Client: An exposed cysteine sits on a strand beside a helix in my target, a nucleotidyltransferase family protein from Cytophagia. I have an 85-residue minibinder for that site.

The target is: MIGLILAAGRSSRLGEPKILFQYLGKSLLERTCQQALSVCSEILVLIGAETEKSSAILLKLQRTNSKVQFSISEHWSEGMGSTLAEGLRMLADKQDDIMVLLCDLPFIESSHLSALQNARQLHPKLFIVSDFGGQMSPPVVIPNQFQSQFFDWKGEKGLGEIWHKQAKDVLYCHFNVQYKDLDTPDDKAYWRVVETQNTTE

The starting binder is: MKVKFKEIKAEAYFTAERENEVTIQFAQKSKSLKEILEKLKKVLEEVAKVELDKPVKELLMKADIKKNEDGEYLLELFVYFELEE

Consultant: Every structure and outcome here is a computed prediction for the interface, not a measurement. The binder's first strand pairs with the target's through backbone hydrogen bonds, Tyr13 to target Asn176 and Thr15 to target His174. Its sheet covers target Cys173 and the helix from Ser110 to Leu122. Each round is compared with the parent, the best design so far.

Client: Is the target predicted to be bound less tightly after Ala16→Leu?

Consultant: Yes, far less tightly. Ala16, on the first strand, rests against target Leu171 and Cys173. With leucine, no reliable binding arrangement emerges. Its branched shape may fit poorly, but there are no new contacts to confirm that.

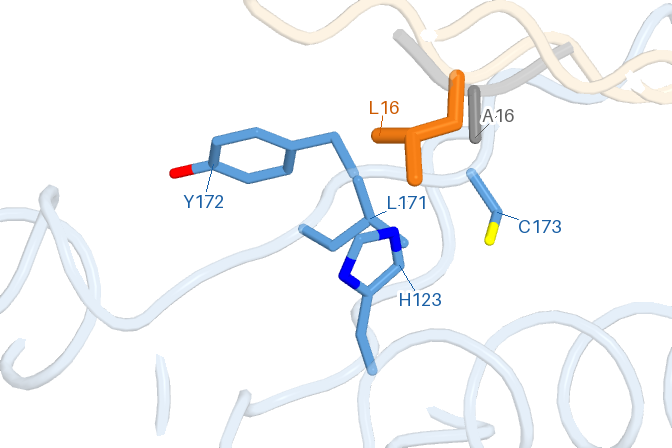
Ala16→Leu laid onto the parent's pose near target Leu171 and Cys173, with the old side chain gray, the new one orange and target residues blue. Throughout, dashed lines are the polar contacts of just the one model drawn; the text goes by what most predictions agree on, which may be fewer bonds.

Client: Is the Glu17→Ser variant predicted to be the better binder?

Consultant: No, comparable. Either residue only grazes target Leu171, so this first-strand side chain probably contributes little.

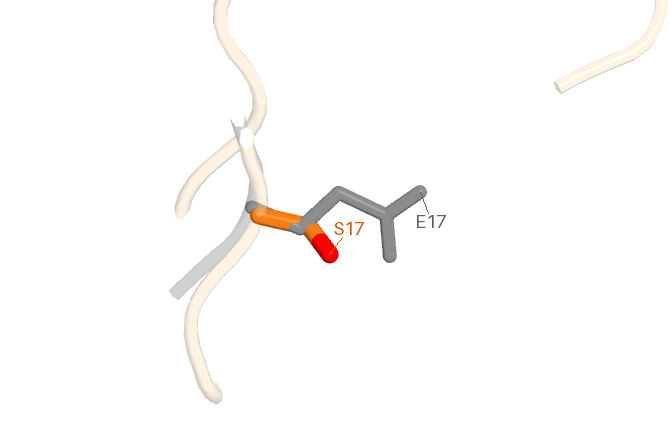
Glu17→Ser, with no target residue close enough to draw.

Client: Evaluate the effect of Gln25→Met on affinity.

Consultant: Predicted affinity increases. On the second strand, Gln25 hydrogen-bonds to target Ser114 and Asn118 and touches Ala115. Methionine gives up those bonds and lies against Ser111 and Ala115. Binder Tyr13 gains contacts with target Ser111 and His112, and binder Ala10 a backbone bond to Asn176. Nonpolar cover seems to suit this patch of helix. This becomes the parent.

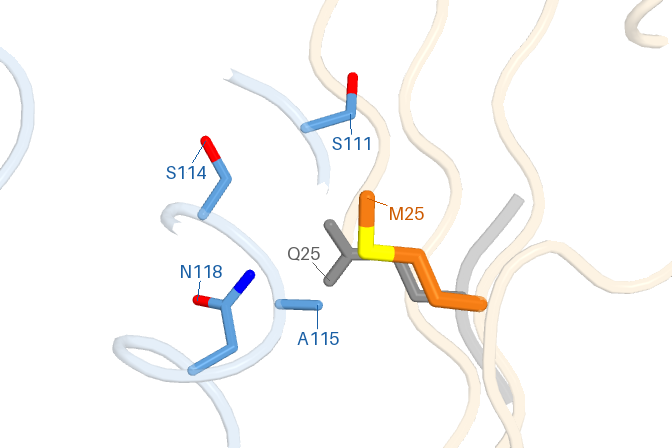
Gln25→Met beside target Ser111, Ser114, Ala115 and Asn118.

Client: True or false: Phe78→Leu changes binding very little.

Consultant: False; predicted binding deteriorates sharply. Phe78, on the fourth strand, covers target Asn118 and Leu122, and the leucine variant cannot be placed with confidence. The broad, flat ring probably supplies a surface that leucine cannot.

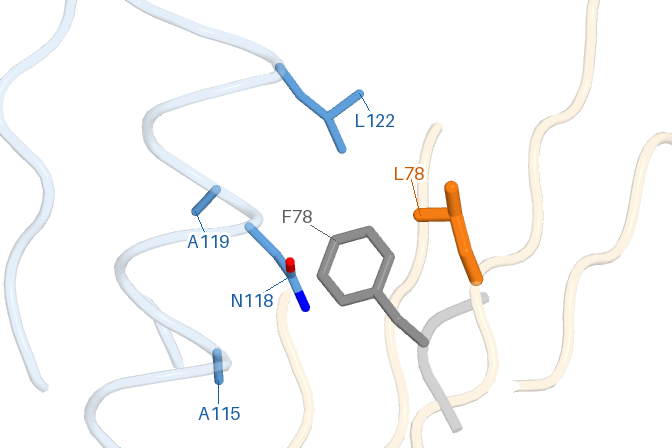
Phe78→Leu near target Asn118 and Leu122.

Client: Will the target be held less tightly after Glu21→Asn?

Consultant: No, about equally tightly in the prediction. The second strand's Glu21 hydrogen-bonds to target His123, which the shorter asparagine only brushes. Binder Arg18 gains a bond to the backbone of target Lys168, possibly compensating.

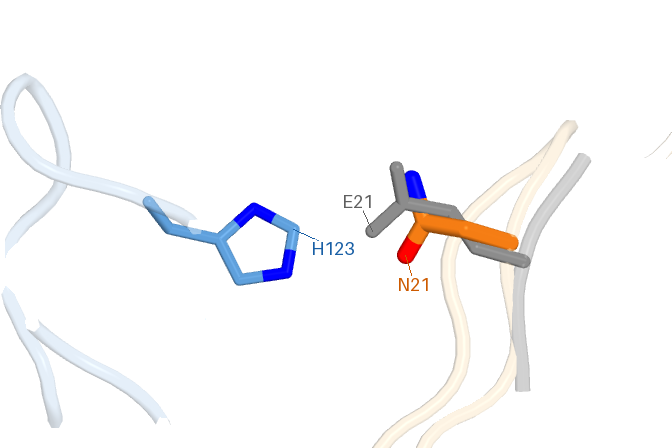
Glu21→Asn beside target His123.

Client: Does Phe14→His make a better predicted binder?

Consultant: No, a far worse one. Phe14, on the first strand, sits against target Ala115, Cys173 and Phe175. Histidine loses Cys173, and the contacts that binder Ala10 and Tyr13 gained with Met25 disappear. A polar ring probably pays a penalty for burial in this nonpolar hollow.

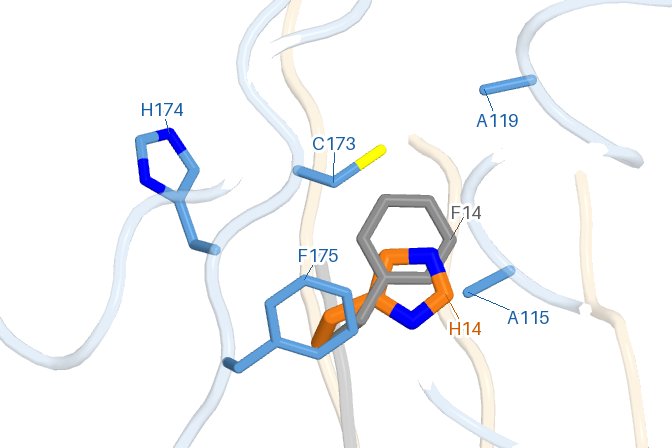
Phe14→His among target Ala115, Cys173 and Phe175.

Client: How does Ala16→Phe affect affinity?

Consultant: It has no discernible predicted effect. In this parent, alanine touches target Leu171; the ring also reaches His123 and Leu126. Binder Arg18 gains a bond to the target's backbone, but Tyr13 loses its hold on target Ser111 and His112, so gains and losses may cancel. Size alone evidently doesn't explain the leucine result.

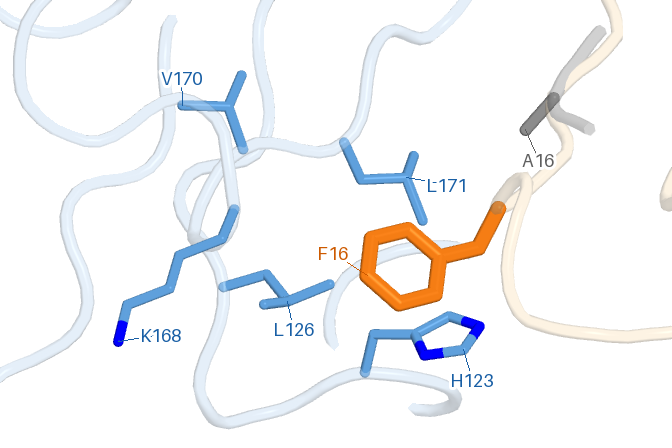
Ala16→Phe near target His123, Leu126 and Leu171, with the old binder laid onto the new pose.

Client: True or false: Ala16→Tyr makes little difference to binding.

Consultant: True, as modelled. Tyrosine keeps target Leu171 and adds Ala119, His123 and Cys173. Binder Tyr80 gains a hydrogen bond to target Asn118 while Lys62 loses one, and Phe78 shifts from target Leu122 toward Ala115. The interface seems to rearrange without net benefit, so Ala16 stays.

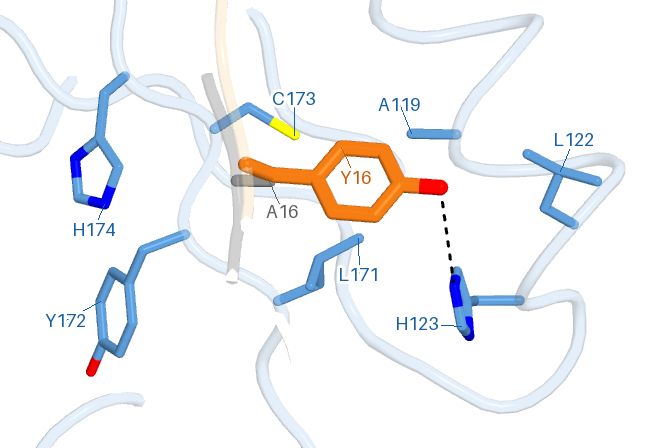
Ala16→Tyr near target Ala119, His123, Leu171 and Cys173.

Client: Is the target bound less tightly after Phe14→Met?

Consultant: No, it is predicted to be bound far more tightly. Methionine touches the same target residues, Ala115, Cys173 and Phe175, and binder Ala12 gains a backbone bond to Asn176. The contacts hardly explain so large a gain. My inference is that a flexible, nonpolar chain fits the hollow better than either ring. Met14 joins Met25 in the parent.

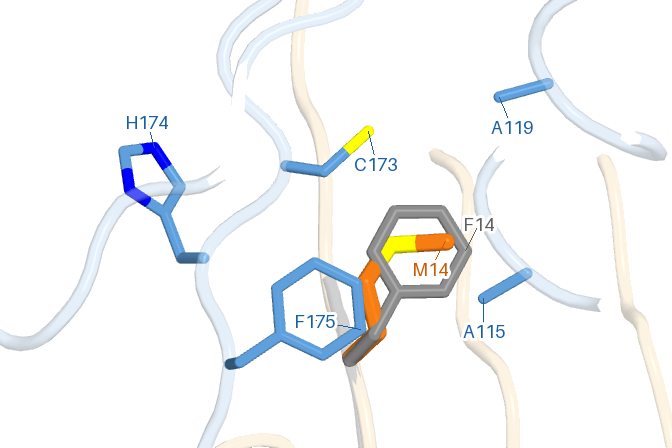
Phe14→Met among target Ala115, Cys173 and Phe175.

Client: Is Glu11→Gln + Ala12→Gly + Tyr13→Met + Glu76→Trp predicted to bind better?

Consultant: No, far worse. Loop positions 11 and 12 loosen from target Asn176. Met13 keeps the strand pairing and target Ser111, but loses His112 and Phe175. On the fourth strand, Trp76 replaces hydrogen bonds to target Ser111 and Ser114 with surface contact, and binder Met25 loses Ser111. Any of these could matter; no mutation is isolated.

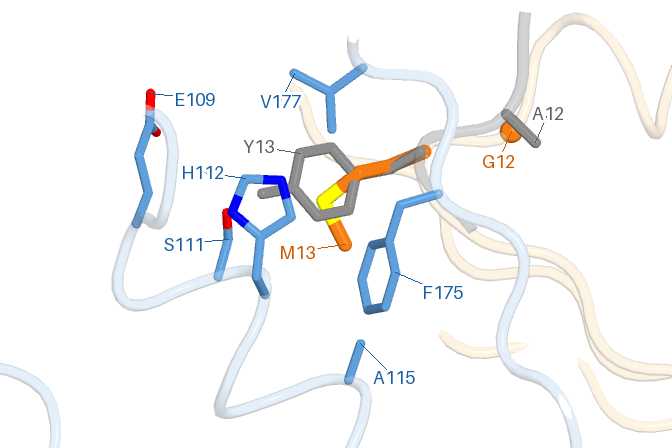
Tyr13→Met and Ala12→Gly near target Ser111, His112 and Phe175.

Client: Evaluate Lys66→Tyr for its effect on affinity.

Consultant: Predicted affinity is essentially unchanged. Lys66, on the third strand, has no lasting contact with the target, while tyrosine hydrogen-bonds to its Ser110. A bond at the rim may be worth little because water offers the same.

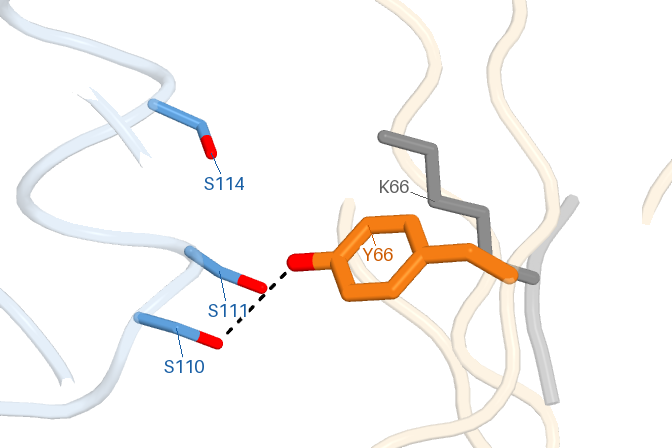
Lys66→Tyr near target Ser110, Ser111 and Ser114.

Client: True or false: Glu76→Ala leaves binding much as it is.

Consultant: False; predicted binding deteriorates. Glu76 touches target Ser111 and hydrogen-bonds to it and Ser114, whereas alanine reaches neither. Binder Glu69 also loses its salt bridge to target Lys26. A carboxylate accepting bonds from two serines plausibly anchors this end of the helix.

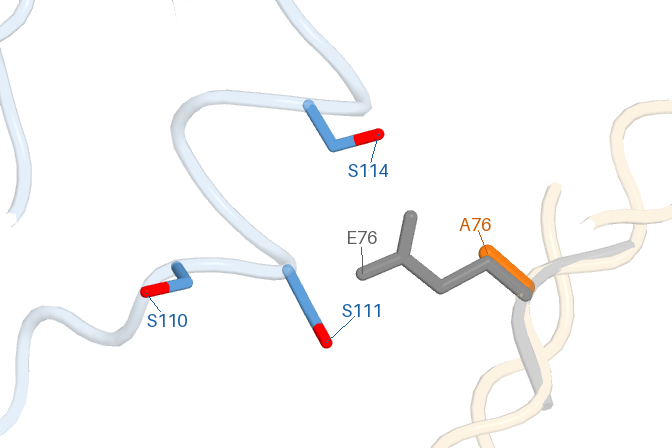
Glu76→Ala beside target Ser111 and Ser114.

Client: Will binding be less tight after Ala12→Gly + Tyr13→Phe + Met25→Phe + Phe78→Tyr?

Consultant: Yes, the prediction is weaker. Gly12 loses target Asn176. Phe13 keeps the strand pairing but leaves target Ser111, His112 and Phe175, while Phe25 retains methionine's partners. Tyr78 bonds to the backbone of target Ser114 and abandons Leu122. Polar links from binder Lys62, Glu69 and Glu76 also go. The blame can't be divided among the four.

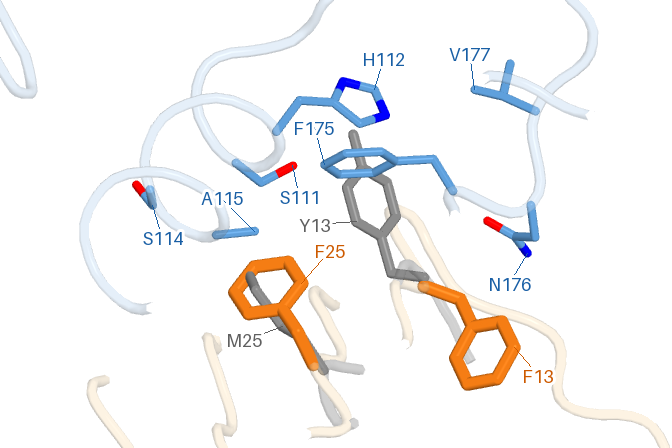
Tyr13→Phe and Met25→Phe near target Ser111, His112, Ala115 and Phe175.

Client: Is the Glu69→Leu variant the better binder in the prediction?

Consultant: No, comparable. This loop residue trades its salt bridge with target Lys26 for contact with Arg31, Gln34 and Gln35. New salt bridges join binder Lys29 to target Glu109 and binder Asp70 to target Arg31. The loop appears to have interchangeable ways of lying on the target.

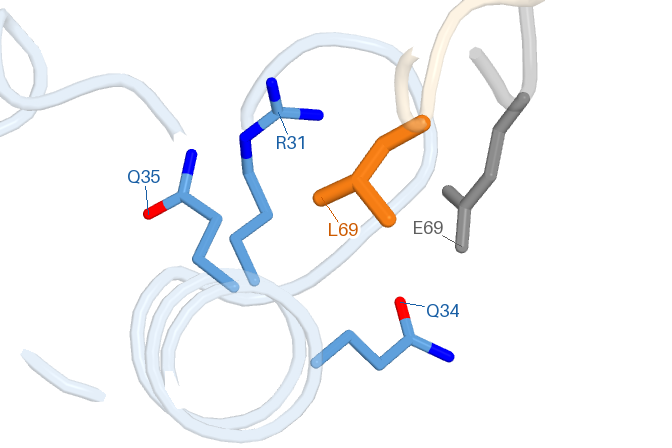
Glu69→Leu near target Arg31, Gln34 and Gln35, with the old binder laid onto the new pose.

Client: What does Lys9→Tyr + Tyr13→His + Met25→Val + Phe78→Thr do to affinity?

Consultant: Predicted affinity decreases. Position 9 loses a faint contact with target Asn176. His13 keeps tyrosine's partners and adds hydrogen bonds to target Ser111. Val25 touches only target Ala115, and Thr78 bonds to Asn118 but leaves Leu122. Other polar contacts reshuffle. Reduced nonpolar cover of the helix is a plausible cause, though the mutations aren't separated.

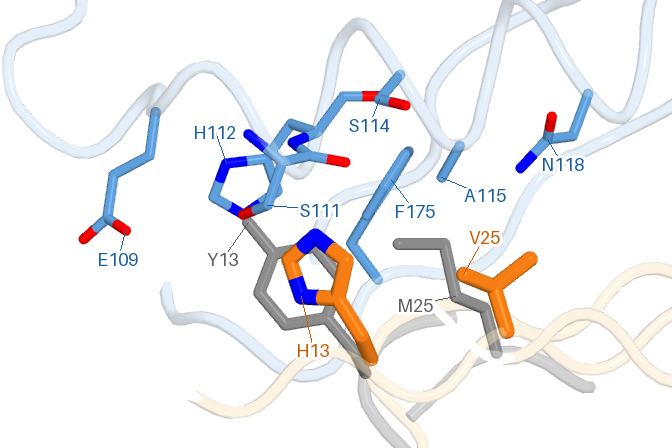
Tyr13→His and Met25→Val near target Ser111, His112, Ala115 and Phe175.

Client: True or false: Ala10→Ile + Ala12→Pro + Tyr13→Phe + Lys42→Leu changes binding very little.

Consultant: False; predicted binding improves. Loop positions 10 and 12 lose their backbone bonds to target Asn176, while binder Glu11 gains a hydrogen bond to it. Phe13 loses the hydroxyl's bond to the backbone of target His112, but this time stays against Ser111, His112 and Phe175. Position 42, in the binder's helix, is away from the target either way. Proline may stiffen the loop, but the contacts don't explain the gain or credit one mutation. All four enter the parent.

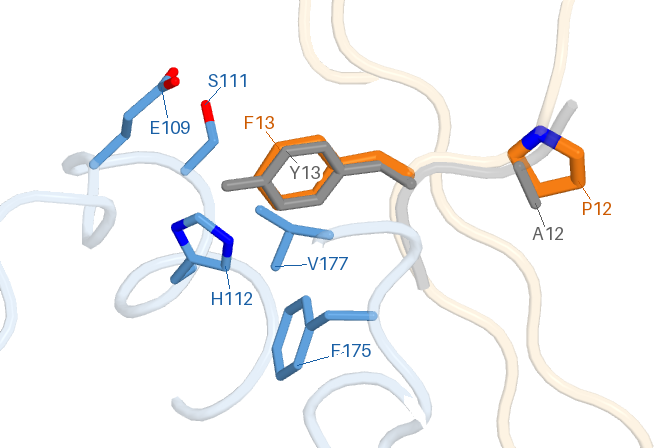
Tyr13→Phe and Ala12→Pro near target Ser111, His112 and Phe175.

Client: Is the target held less tightly after Glu69→Gly?

Consultant: No, about equally tightly, as computed. Glycine drops the salt bridge to target Lys26 and offers no replacement. That bridge therefore looks dispensable, which suggests that Glu76→Ala suffered mainly from losing the serine contacts.

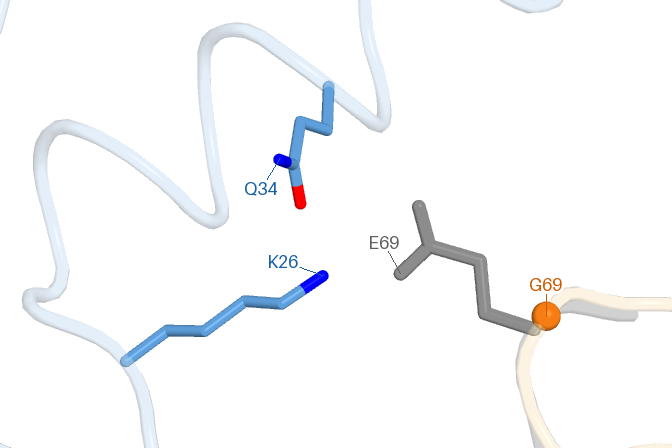
Glu69→Gly near target Lys26 and Gln34.

Client: Is Glu17→Met + Arg18→Glu + Leu60→Ile + Phe78→Tyr predicted to be the better binder?

Consultant: No, worse. Position 17 still only skims the target, and position 60, on the third strand, stays clear of it. Arg18 lies along target Leu126 and Leu171; glutamate touches His123 instead. Tyr78 bonds to the backbone of target Ser114 and Ala115 but leaves Leu122. Binder Ala16 loses target Cys173, and Tyr80 replaces Lys62 in bonding to Asn118. Lost nonpolar contact may be responsible, though no mutation is isolated.

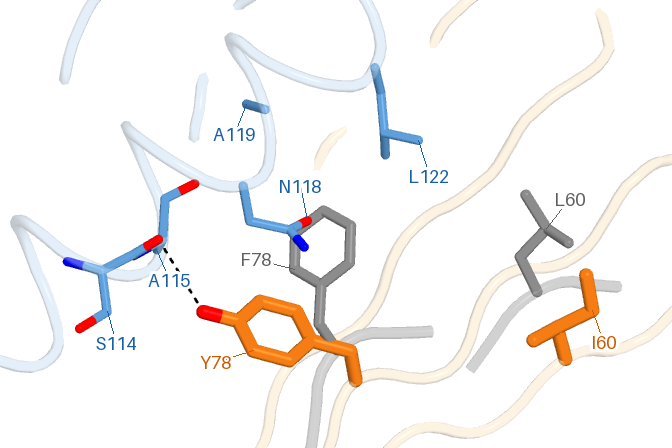
Phe78→Tyr and Leu60→Ile, with target Ser114, Ala115, Asn118 and Leu122.

Client: Which design comes out best overall?

Consultant: The one carrying Ala10→Ile + Ala12→Pro + Tyr13→Phe + Phe14→Met + Gln25→Met + Lys42→Leu. It is predicted to bind far better than the start, with a confidently modelled interface.

Its sequence is: MKVKFKEIKIEPFMTAERENEVTIMFAQKSKSLKEILEKLKLVLEEVAKVELDKPVKELLMKADIKKNEDGEYLLELFVYFELEE

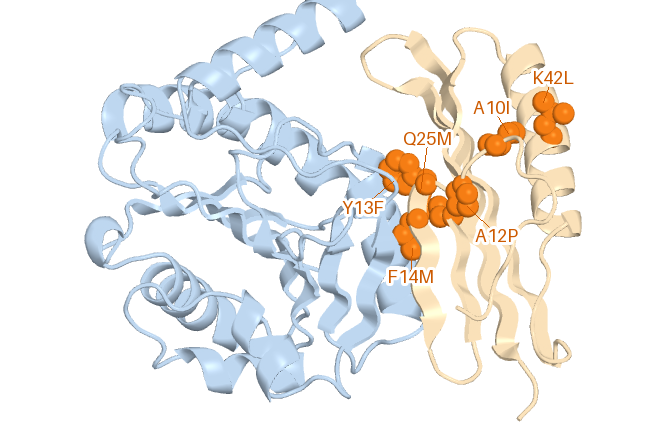
The whole final complex, target pale blue and binder pale orange, with side chains that differ from the start as orange spheres.

Client: What does this target want from a binder?

Consultant: The predictions favor a strand paired with target His174 and Asn176, with nonpolar side chains alongside. Binder position 14 does best with methionine, against target Ala115, Cys173 and Phe175. Methionine also suits position 25, over target Ser111 and Ala115. The best design has an aromatic ring at 13 and Arg18 along target Leu126 and Leu171, though changes to these come only in combinations.

On the fourth strand, the predictions favor Phe78 over target Asn118 and Leu122, and Glu76 bonding to Ser111 and Ser114. Alanine suffices at binder position 16, where aromatic rings bring no net gain. Positions 17, 21, 66 and 69 tolerate the single changes tried.

They argue against histidine at 14, leucine at 16 or 78, and alanine at 76. Every variant replacing Phe78 fares worse, although only leucine is tried alone. Extra hydrogen bonds or salt bridges at the rim bring no predicted benefit here; the clearest single gains come from fitting nonpolar side chains around target Ala115.